How can a binder cover a patch of greasy side chains when charged ones are scattered all around it? Burying hydrocarbon is favorable, but taking water away from a charge is costly unless a partner replaces it. That was the problem posed by a largely helical site on dihydrofolate reductase from Lapidilactobacillus concavus.

Here is the target sequence: MDETMLSYIWAEDRTGVIGDRGRLPWHLPTEMHHFTVLTTGHPIIMGARTFRSFPKGPLPNRRNLVLTHQPAHLLGQGIEVIHDVESIYRMIDAEPAEEFFVIGGNSLFESLLPLVDKLYQTQIDHDYRGDVRMIPIPWNQFELVRQRQLPADGQTPALTFNEYRRIKGKSKVEL

And here is the starting nanobody: QVQLVESGGGLVQPGRSLRLSCAASGYRKIFLYMAWYRQAPGKQRELVASIAVLGSTDYADSVKGRFTISRDNGKNTVYLQMNSLKPEDTAVYYCNVGVGRYWGQGTQVTVSS

The two are predicted to dock like this:
Amino acid sequence: MDETMLSYIWAEDRTGVIGDRGRLPWHLPTEMHHFTVLTTGHPIIMGARTFRSFPKGPLPNRRNLVLTHQPAHLLGQGIEVIHDVESIYRMIDAEPAEEFFVIGGNSLFESLLPLVDKLYQTQIDHDYRGDVRMIPIPWNQFELVRQRQLPADGQTPALTFNEYRRIKGKSKVEL
Amino acid sequence: QVQLVESGGGLVQPGRSLRLSCAASGYRKIFLYMAWYRQAPGKQRELVASIAVLGSTDYADSVKGRFTISRDNGKNTVYLQMNSLKPEDTAVYYCNVGVGRYWGQGTQVTVSS
């Protein structure tokens, strides 16, 4: 069985926008449902800024792991605070049956890029105002393994849900 | 089923060096965190050194500057270079991966004149 330890999941517009002024620039219930289906029952890893963007606090039915230097009590209840990337390594090694999802922001995406096994990318066929764009992904190290397209429907732009897997032997971790 | 094969222990005089190695097999990729522990007679097992997949290390105070942990990710192998050995380094040394889940059989290191 191929074991996926670490996955990224994000949505971006045509130009790579993932955020604007600390929030998503869109309201797309279908994309939110896709995210929820994939991540429910799995640990999700995020930075403090991403966590603060949640209007209702921690996401339900998922372990919410927040990487921050801040004390845990300042972020509220219902989360697990982690203080360094080494703690993420230890959690992954301790829970070999779990798939951990990195959900943002960009500093976490950059820090864990050498280790990520699977990428769940949603492409939104629209141009939004945004001040944060997804980091460059070394796409030559990944192969597309699943794609589903949903056509535009009234007020909802077309969505493409891509799933990529790292090509064996292309990770710096394996060198 | 994970297997750990340790080697490199032995009897040496104070001031000499030994190099321990531990090869992990039977796991899907590599362990992100690998460690050496030791247990001297009548004492509790203690962490000696640890190393993460991208190379960051941590050492017990008693071995800093004398011991060096390293790893070969392609072979899923961790090493412990032990220089300037002292009698108090005498112990069984254990390889650990999986955050305490998997242990080697141990290799004896004896430092005696």

Nothing was measured experimentally; all structures and binding effects are computational predictions. Numbering runs sequentially along each chain, without an antibody scheme.

At the outset, the binder's Leu32, Ala52 and Val53 gathered around target Tyr89. Binder residues 32 and 33 made backbone hydrogen bonds to target Asp93, while CDR3 reached from target Arg90 to Pro96. I'll call the best design at each stage the template.

## Variant 1

Arg28Lys in CDR1 and Val99Glu in CDR3 were together predicted to be helpful. Lys28 stayed against target Glu3 but without arginine's salt bridge, and binder Arg101 lost a hydrogen bond to target Ala94. Glu99 kept valine's contacts with target Arg90, Asp93 and Ala94. An acid near Arg90 may have been favorable, though the contacts showed no clear gain. This became the template.

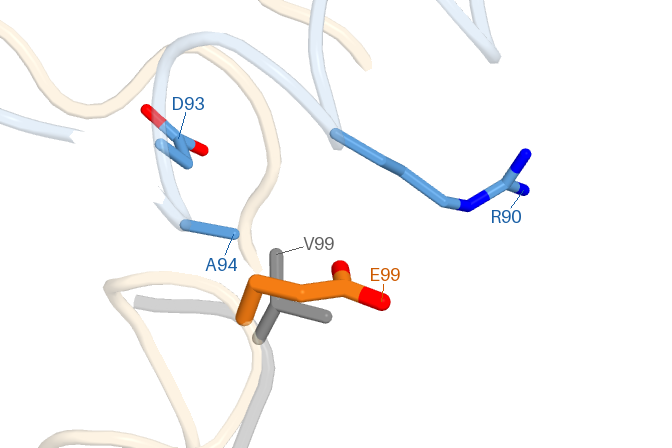
Val99Glu, with the old side chain gray, the new one orange, and target Arg90, Asp93 and Ala94 blue. In every panel, a dashed line is a polar contact in that particular model; some don't hold up in repeat predictions, and the text doesn't count them.

## Variant 2

Next came Ile30Lys and Phe31Asn in CDR1 with Ser56Gly in CDR2, a combination predicted to be very harmful. No reliable complex emerged. Ile30 and Phe31 had only grazed the target, so perhaps their polar replacements disturbed the loop itself. Glycine also removed the hydroxyl that had bonded to target Glu86. The template stood.

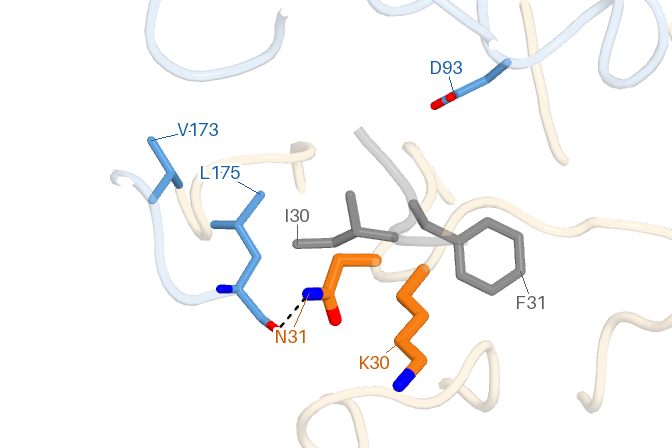
Ile30Lys and Phe31Asn near target Asp93, Val173 and Leu175.

## Variant 3

Tyr27Trp and Lys29Thr in CDR1, joined by Gly98Asn in CDR3, were predicted to do severe harm and were dropped. Lys29 had lain along target Glu3 and Met5 and hydrogen-bonded to the Pro96 backbone, a reach that threonine lacks. The other substitutions added bulk where contact had been faint. Without a trustworthy pose, the cause remained open.

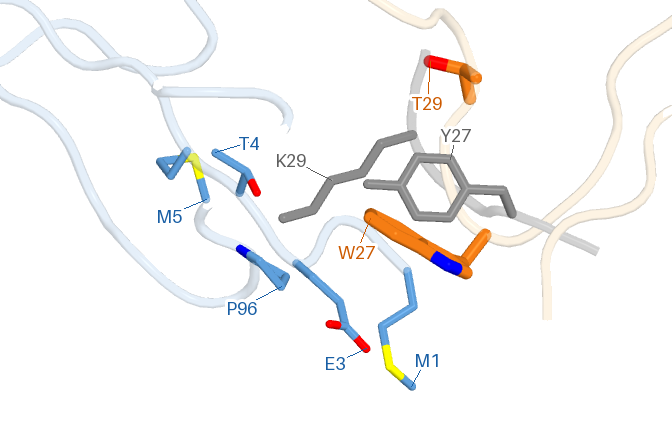
Lys29Thr and Tyr27Trp beside target Glu3, Met5 and Pro96.

## Variant 4

The CDR1 substitutions Tyr27Leu, Phe31Met and Tyr33Glu came out as strongly harmful in the prediction, with no dependable binding geometry. Tyr33 had rested on target Glu86 and Arg90, hydrogen-bonding to the latter. Glutamate might have been repelled by Glu86 and Asp93, but two other aromatic rings vanished with it. None was kept.

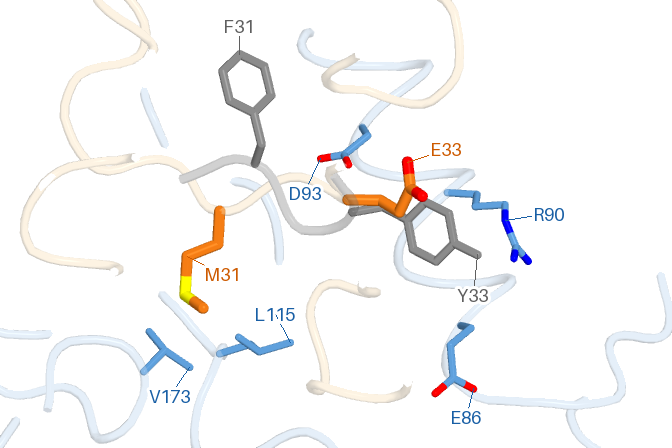
Phe31Met and Tyr33Glu laid onto the template's pose, with target Glu86, Arg90 and Asp93.

## Variant 5

On its own, Ile30Met was predicted to be harmless, leaving the template unchanged. Isoleucine had brushed target Met5, Asp93 and Val173, and methionine brushed the first two. Exchanging hydrophobic side chains at such a marginal contact apparently mattered little.

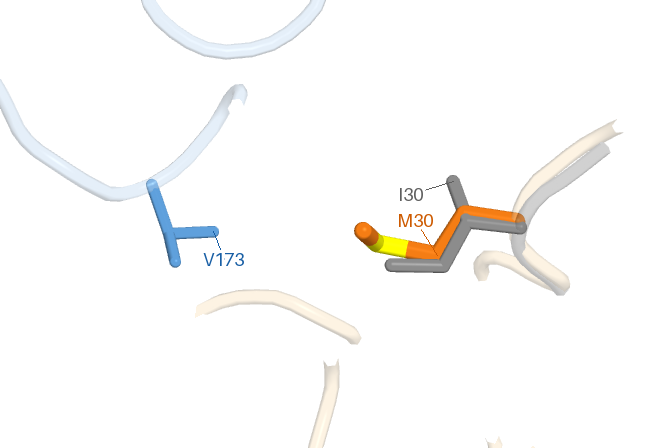
Ile30Met next to target Val173.

## Variant 6

Lys28Arg, Ile30Thr and Tyr33Leu had a neutral predicted effect and were not carried forward. Arg28 regained the salt bridge to target Glu3 but approached the like charge of target Lys168, while Thr30 made no lasting contact. Leu33 lost tyrosine's hydrogen bond to target Arg90, added packing on Tyr89 and kept the backbone bond to Asp93. Gains and losses may have cancelled.

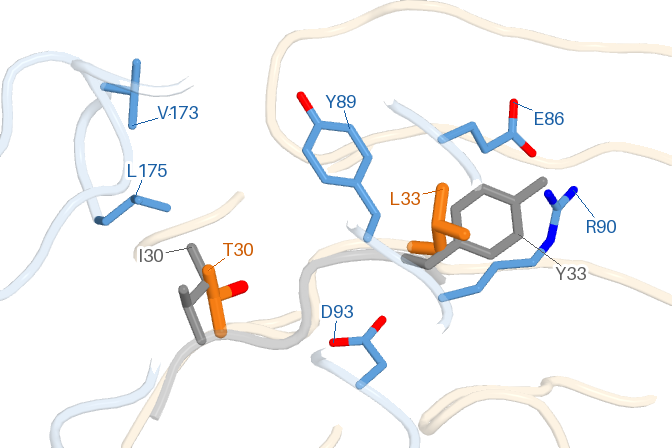
Tyr33Leu and Ile30Thr with target Tyr89, Arg90, Asp93 and Val173.

## Variant 7

With Ile30Pro, Phe31Gly and, in CDR3, Arg101Phe, the predicted harm was large, and the binder could not be placed reliably. Arg101 had touched target Pro96 and donated a hydrogen bond to the Asp93 backbone, which a phenyl ring cannot do. Rigid proline beside flexible glycine could also have reshaped CDR1. The template stayed.

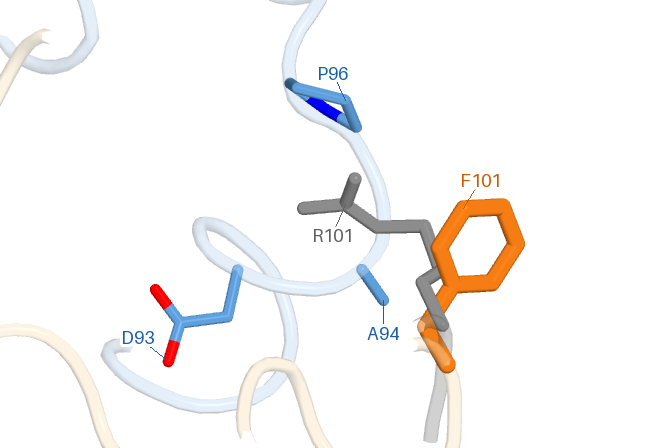
Arg101Phe laid onto the template's pose, near target Asp93, Ala94 and Pro96.

## Variant 8

Ile30Met and Tyr33Ile, with Ala52Met in CDR2, were predicted to help, giving a new template. Met30 now settled against target Val173. Ile33 gave up target Glu86 and the hydrogen bond to Arg90, but packed against Tyr89 and Arg90. Met52 spanned target Glu86 and Tyr89, and binder Leu32 picked up target Met5. Broader nonpolar contact was a plausible reason, though no one substitution could claim it.

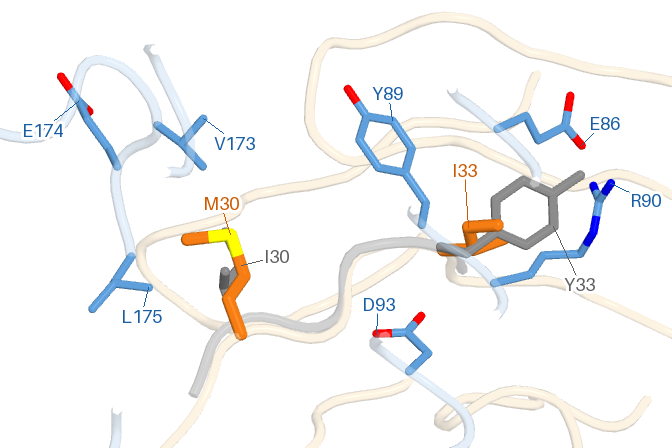
Tyr33Ile and Ile30Met among target Glu86, Tyr89, Arg90 and Val173.

## Variant 9

Pairing Leu54Phe in CDR2 with Arg101Gln was predicted to be harmful. Phe54 kept target Pro114 and traded Val173 for Tyr89 and Leu115. Gln101 bonded to the backbone of target Asp93 and Ala94 but left Pro96. Elsewhere, binder Leu32 lost target Met5, and binder Glu99 lost target Asp93. Those losses, or the missing positive charge, may have outweighed the gains. The pair was discarded.

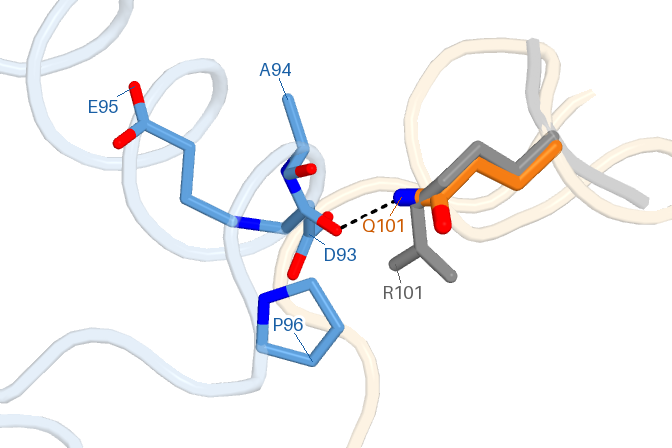
Arg101Gln alongside target Asp93, Ala94, Glu95 and Pro96.

## Variant 10

Met52Ala, a lone reversion, was helpful by prediction and entered the template. Alanine kept target Tyr89 and released Glu86, while binder Lys29 exchanged its contact with target Glu3 for a salt bridge to Asp117. This suggested that variant 8 owed its gain to the changes at position 30, 33 or both.

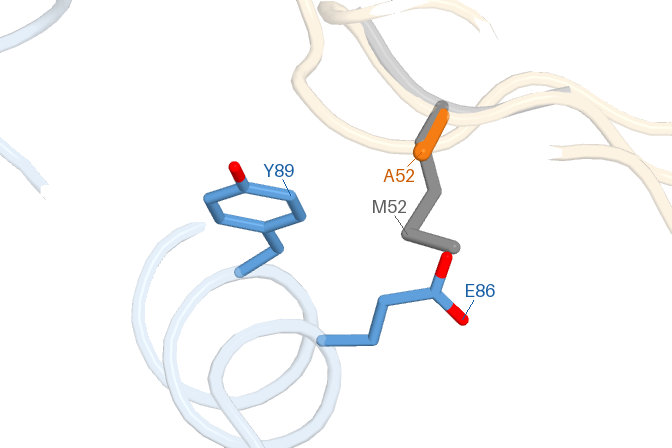
Met52Ala facing target Glu86 and Tyr89.

## Variant 11

Leu54Phe, this time alone, was predicted to make no real difference and was not retained. Leucine had touched target Pro114, whereas the ring also reached Tyr89, Leu115 and Val173. The binder's framework residue Asn73 shifted from target Val173 to Leu175. The contacts did not explain why wider coverage brought no benefit.

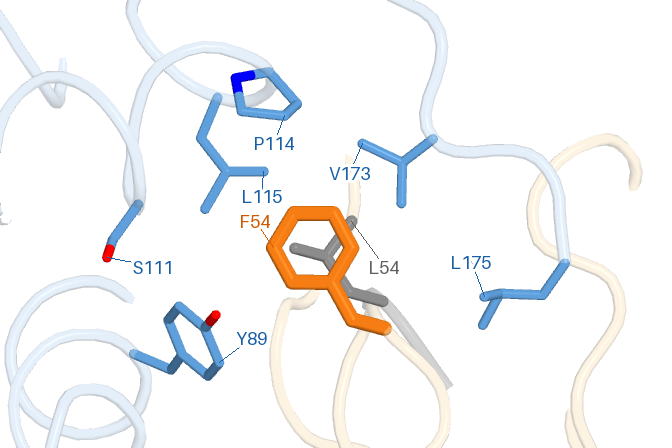
Leu54Phe with target Tyr89, Pro114, Leu115 and Val173.

## Variant 12

Serious harm was predicted for Leu32Pro, Ala52Asn and Arg101Val, which gave no credible complex and were set aside. Leu32 had nestled against target Tyr89, Ile92 and Asp93. Proline lacks an amide hydrogen and restricts the chain, so it may have broken the backbone bond to Asp93. Meanwhile, asparagine brought polarity to a Tyr89 contact, and valine could not replace arginine's hydrogen bond.

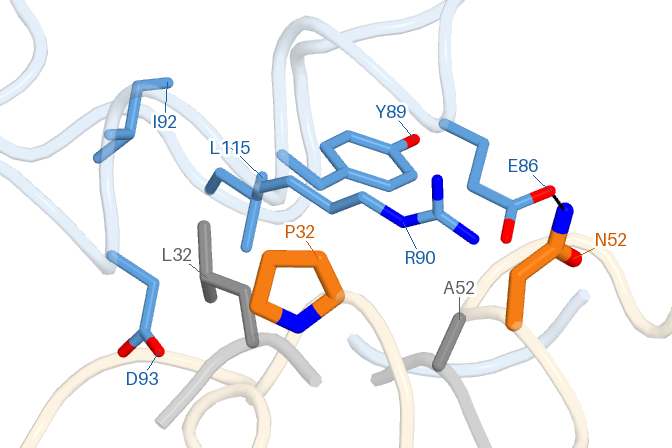
Leu32Pro and Ala52Asn near target Tyr89, Ile92 and Asp93.

## Variant 13

Tyr27Phe, Lys29Glu and Leu32Phe were predicted to be highly harmful, so the template held. Lys29 had formed a salt bridge with target Asp117, and reversing its charge could have turned attraction into repulsion. With the pose uncertain, I could not separate that from the effects of the two new phenylalanines.

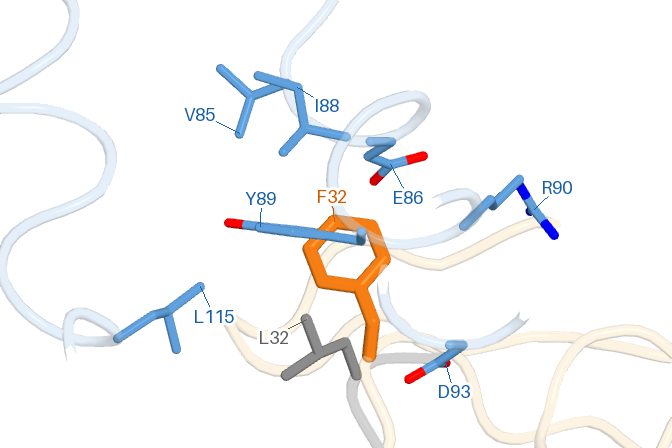
Leu32Phe laid onto the template's pose, beside target Tyr89, Asp93 and Leu115.

## Variant 14

Phe31Tyr added a single hydroxyl group. It was predicted to be very harmful and was rejected, with no convincing pose remaining. Phe31 had only skimmed target Asp93, so its contacts offered no explanation. Perhaps the ring supported CDR1 in a snug, nonpolar space. That would also fit the poor predictions for variants carrying asparagine, methionine or glycine here.

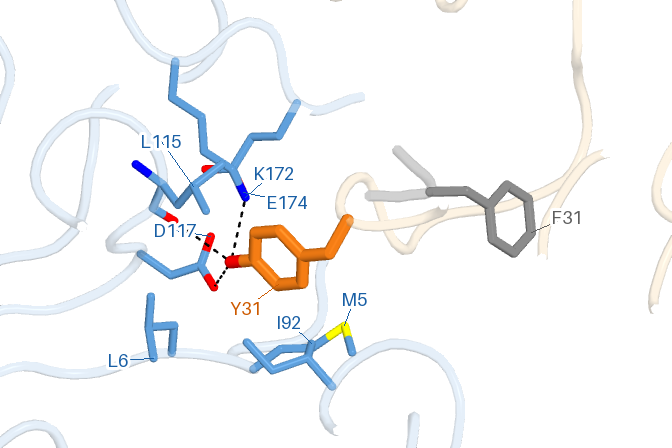
Phe31Tyr with target Met5, Ile92, Leu115 and Asp117.

## Variant 15

The charge reversal Lys28Glu was predicted to be harmless, though it did not displace the template. Lys28 had made only glancing contact with target Met1, and glutamate sat near the like charge of target Glu3. Binder Lys29 moved from target Asp117 to Glu3 and the Pro96 backbone. Water may have screened the repulsion at this edge of the interface.

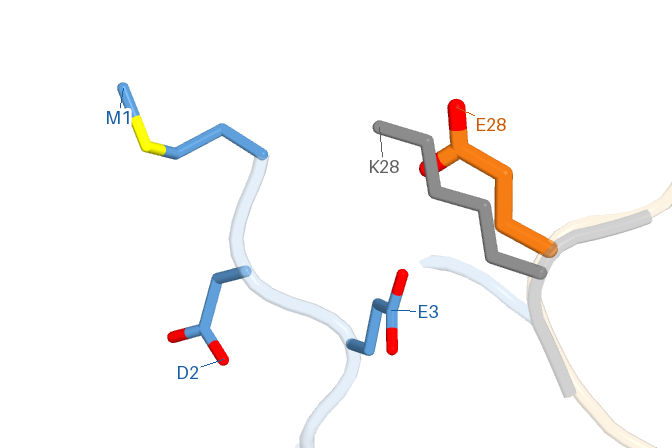
Lys28Glu beside target Met1, Asp2 and Glu3.

## Variant 16

Lys29Ser with Glu99Val was harmful in the prediction and went no further. Both positions kept their packing, but each lost a salt bridge, the first to target Asp117 and the second to target Arg90. Binder Ile33 also slipped off Arg90, while binder Tyr27 gained target Pro96. The missing charge pairs were a likely cause, in unknown proportions.

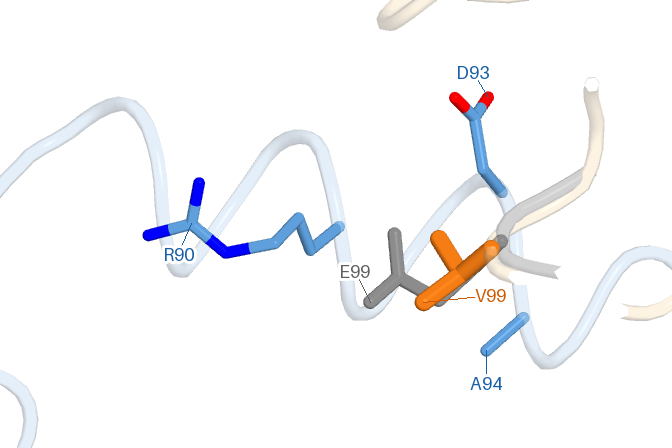
Glu99Val against target Arg90, Asp93 and Ala94.

## Variant 17

For Leu32Arg and Leu54Glu, the prediction was one of severe harm, without a well-defined complex. These leucines had covered nonpolar target surface, Leu32 at Tyr89 and Ile92 and Leu54 at Pro114. Burying charges there probably cost too much in lost hydration. The template kept both leucines.

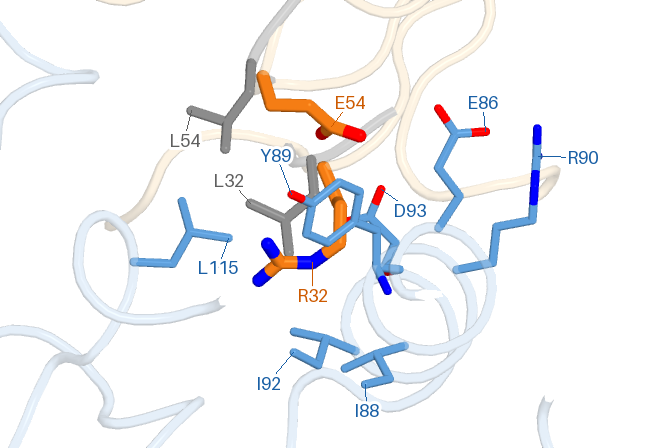
Leu32Arg and Leu54Glu laid onto the template's pose, with target Tyr89, Ile92 and Leu115.

## Variant 18

Leu32Phe, Ala52Met and the CDR2 substitution Asp58Lys were predicted to be helpful, and all were adopted. Phe32 kept target Tyr89, Ile92 and the backbone bond to Asp93, and extended to Met5 and Leu115. Met52 again reached target Glu86. Where Asp58 had lacked a steady partner, Lys58 formed a salt bridge with Glu86, although it lay near target Arg90. Fuller packing and the new charge pair may both have contributed, but neither was isolated.

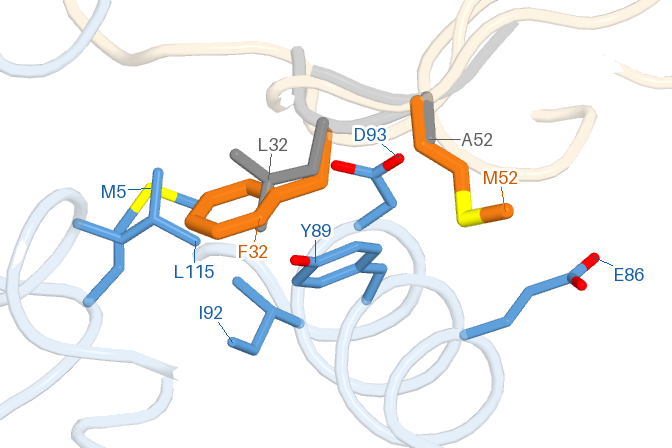
Leu32Phe and Ala52Met with target Met5, Glu86, Tyr89, Ile92 and Leu115.

## What the predictions favored

Variant 18 was the best design overall, with far better predicted binding than the start. It carried Arg28Lys, Ile30Met, Leu32Phe, Tyr33Ile, Ala52Met, Asp58Lys and Val99Glu.

Here is its sequence: QVQLVESGGGLVQPGRSLRLSCAASGYKKMFFIMAWYRQAPGKQRELVASIMVLGSTKYADSVKGRFTISRDNGKNTVYLQMNSLKPEDTAVYYCNVGEGRYWGQGTQVTVSS

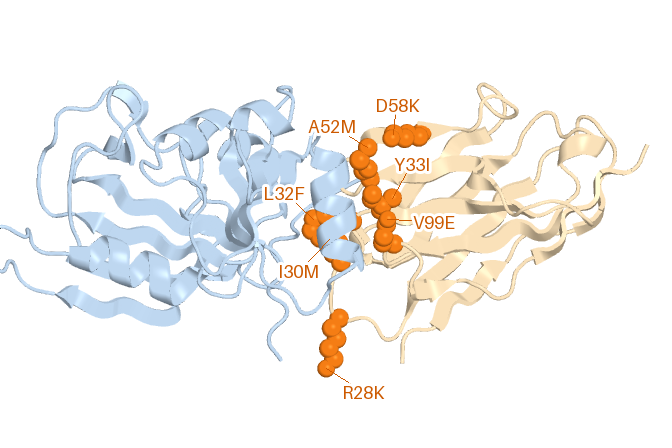
The final complex, with the target pale blue, the binder pale orange and side chains that differ from the start as orange spheres.

So what did this target want? The predictions favored a hydrophobic center, with binder positions 32, 33 and 52 to 54 covering target Tyr89, Ile92, Pro114 and Leu115. Leucine or phenylalanine served at 32 and isoleucine at 33, both positions holding target Asp93 through their backbones. Bigger was not automatically better: phenylalanine at 54 added nothing, and alanine beat methionine at 52 in the only direct comparison.

Around that center, the favored designs carried charged side chains with partners: Lys29 toward target Asp117 or the Pro96 backbone, Lys58 toward target Glu86, Glu99 beside target Arg90, and Arg101 on the target backbone at Asp93. That evidence came from combined substitutions. Binder positions 28 and 30 allowed more variety.

The predictions argued against charge or proline in the hydrophobic center, and against giving up the binder's Lys29 or Arg101. Most directly, they favored keeping its Phe31, which hardly met the target and yet did not tolerate even one added hydroxyl.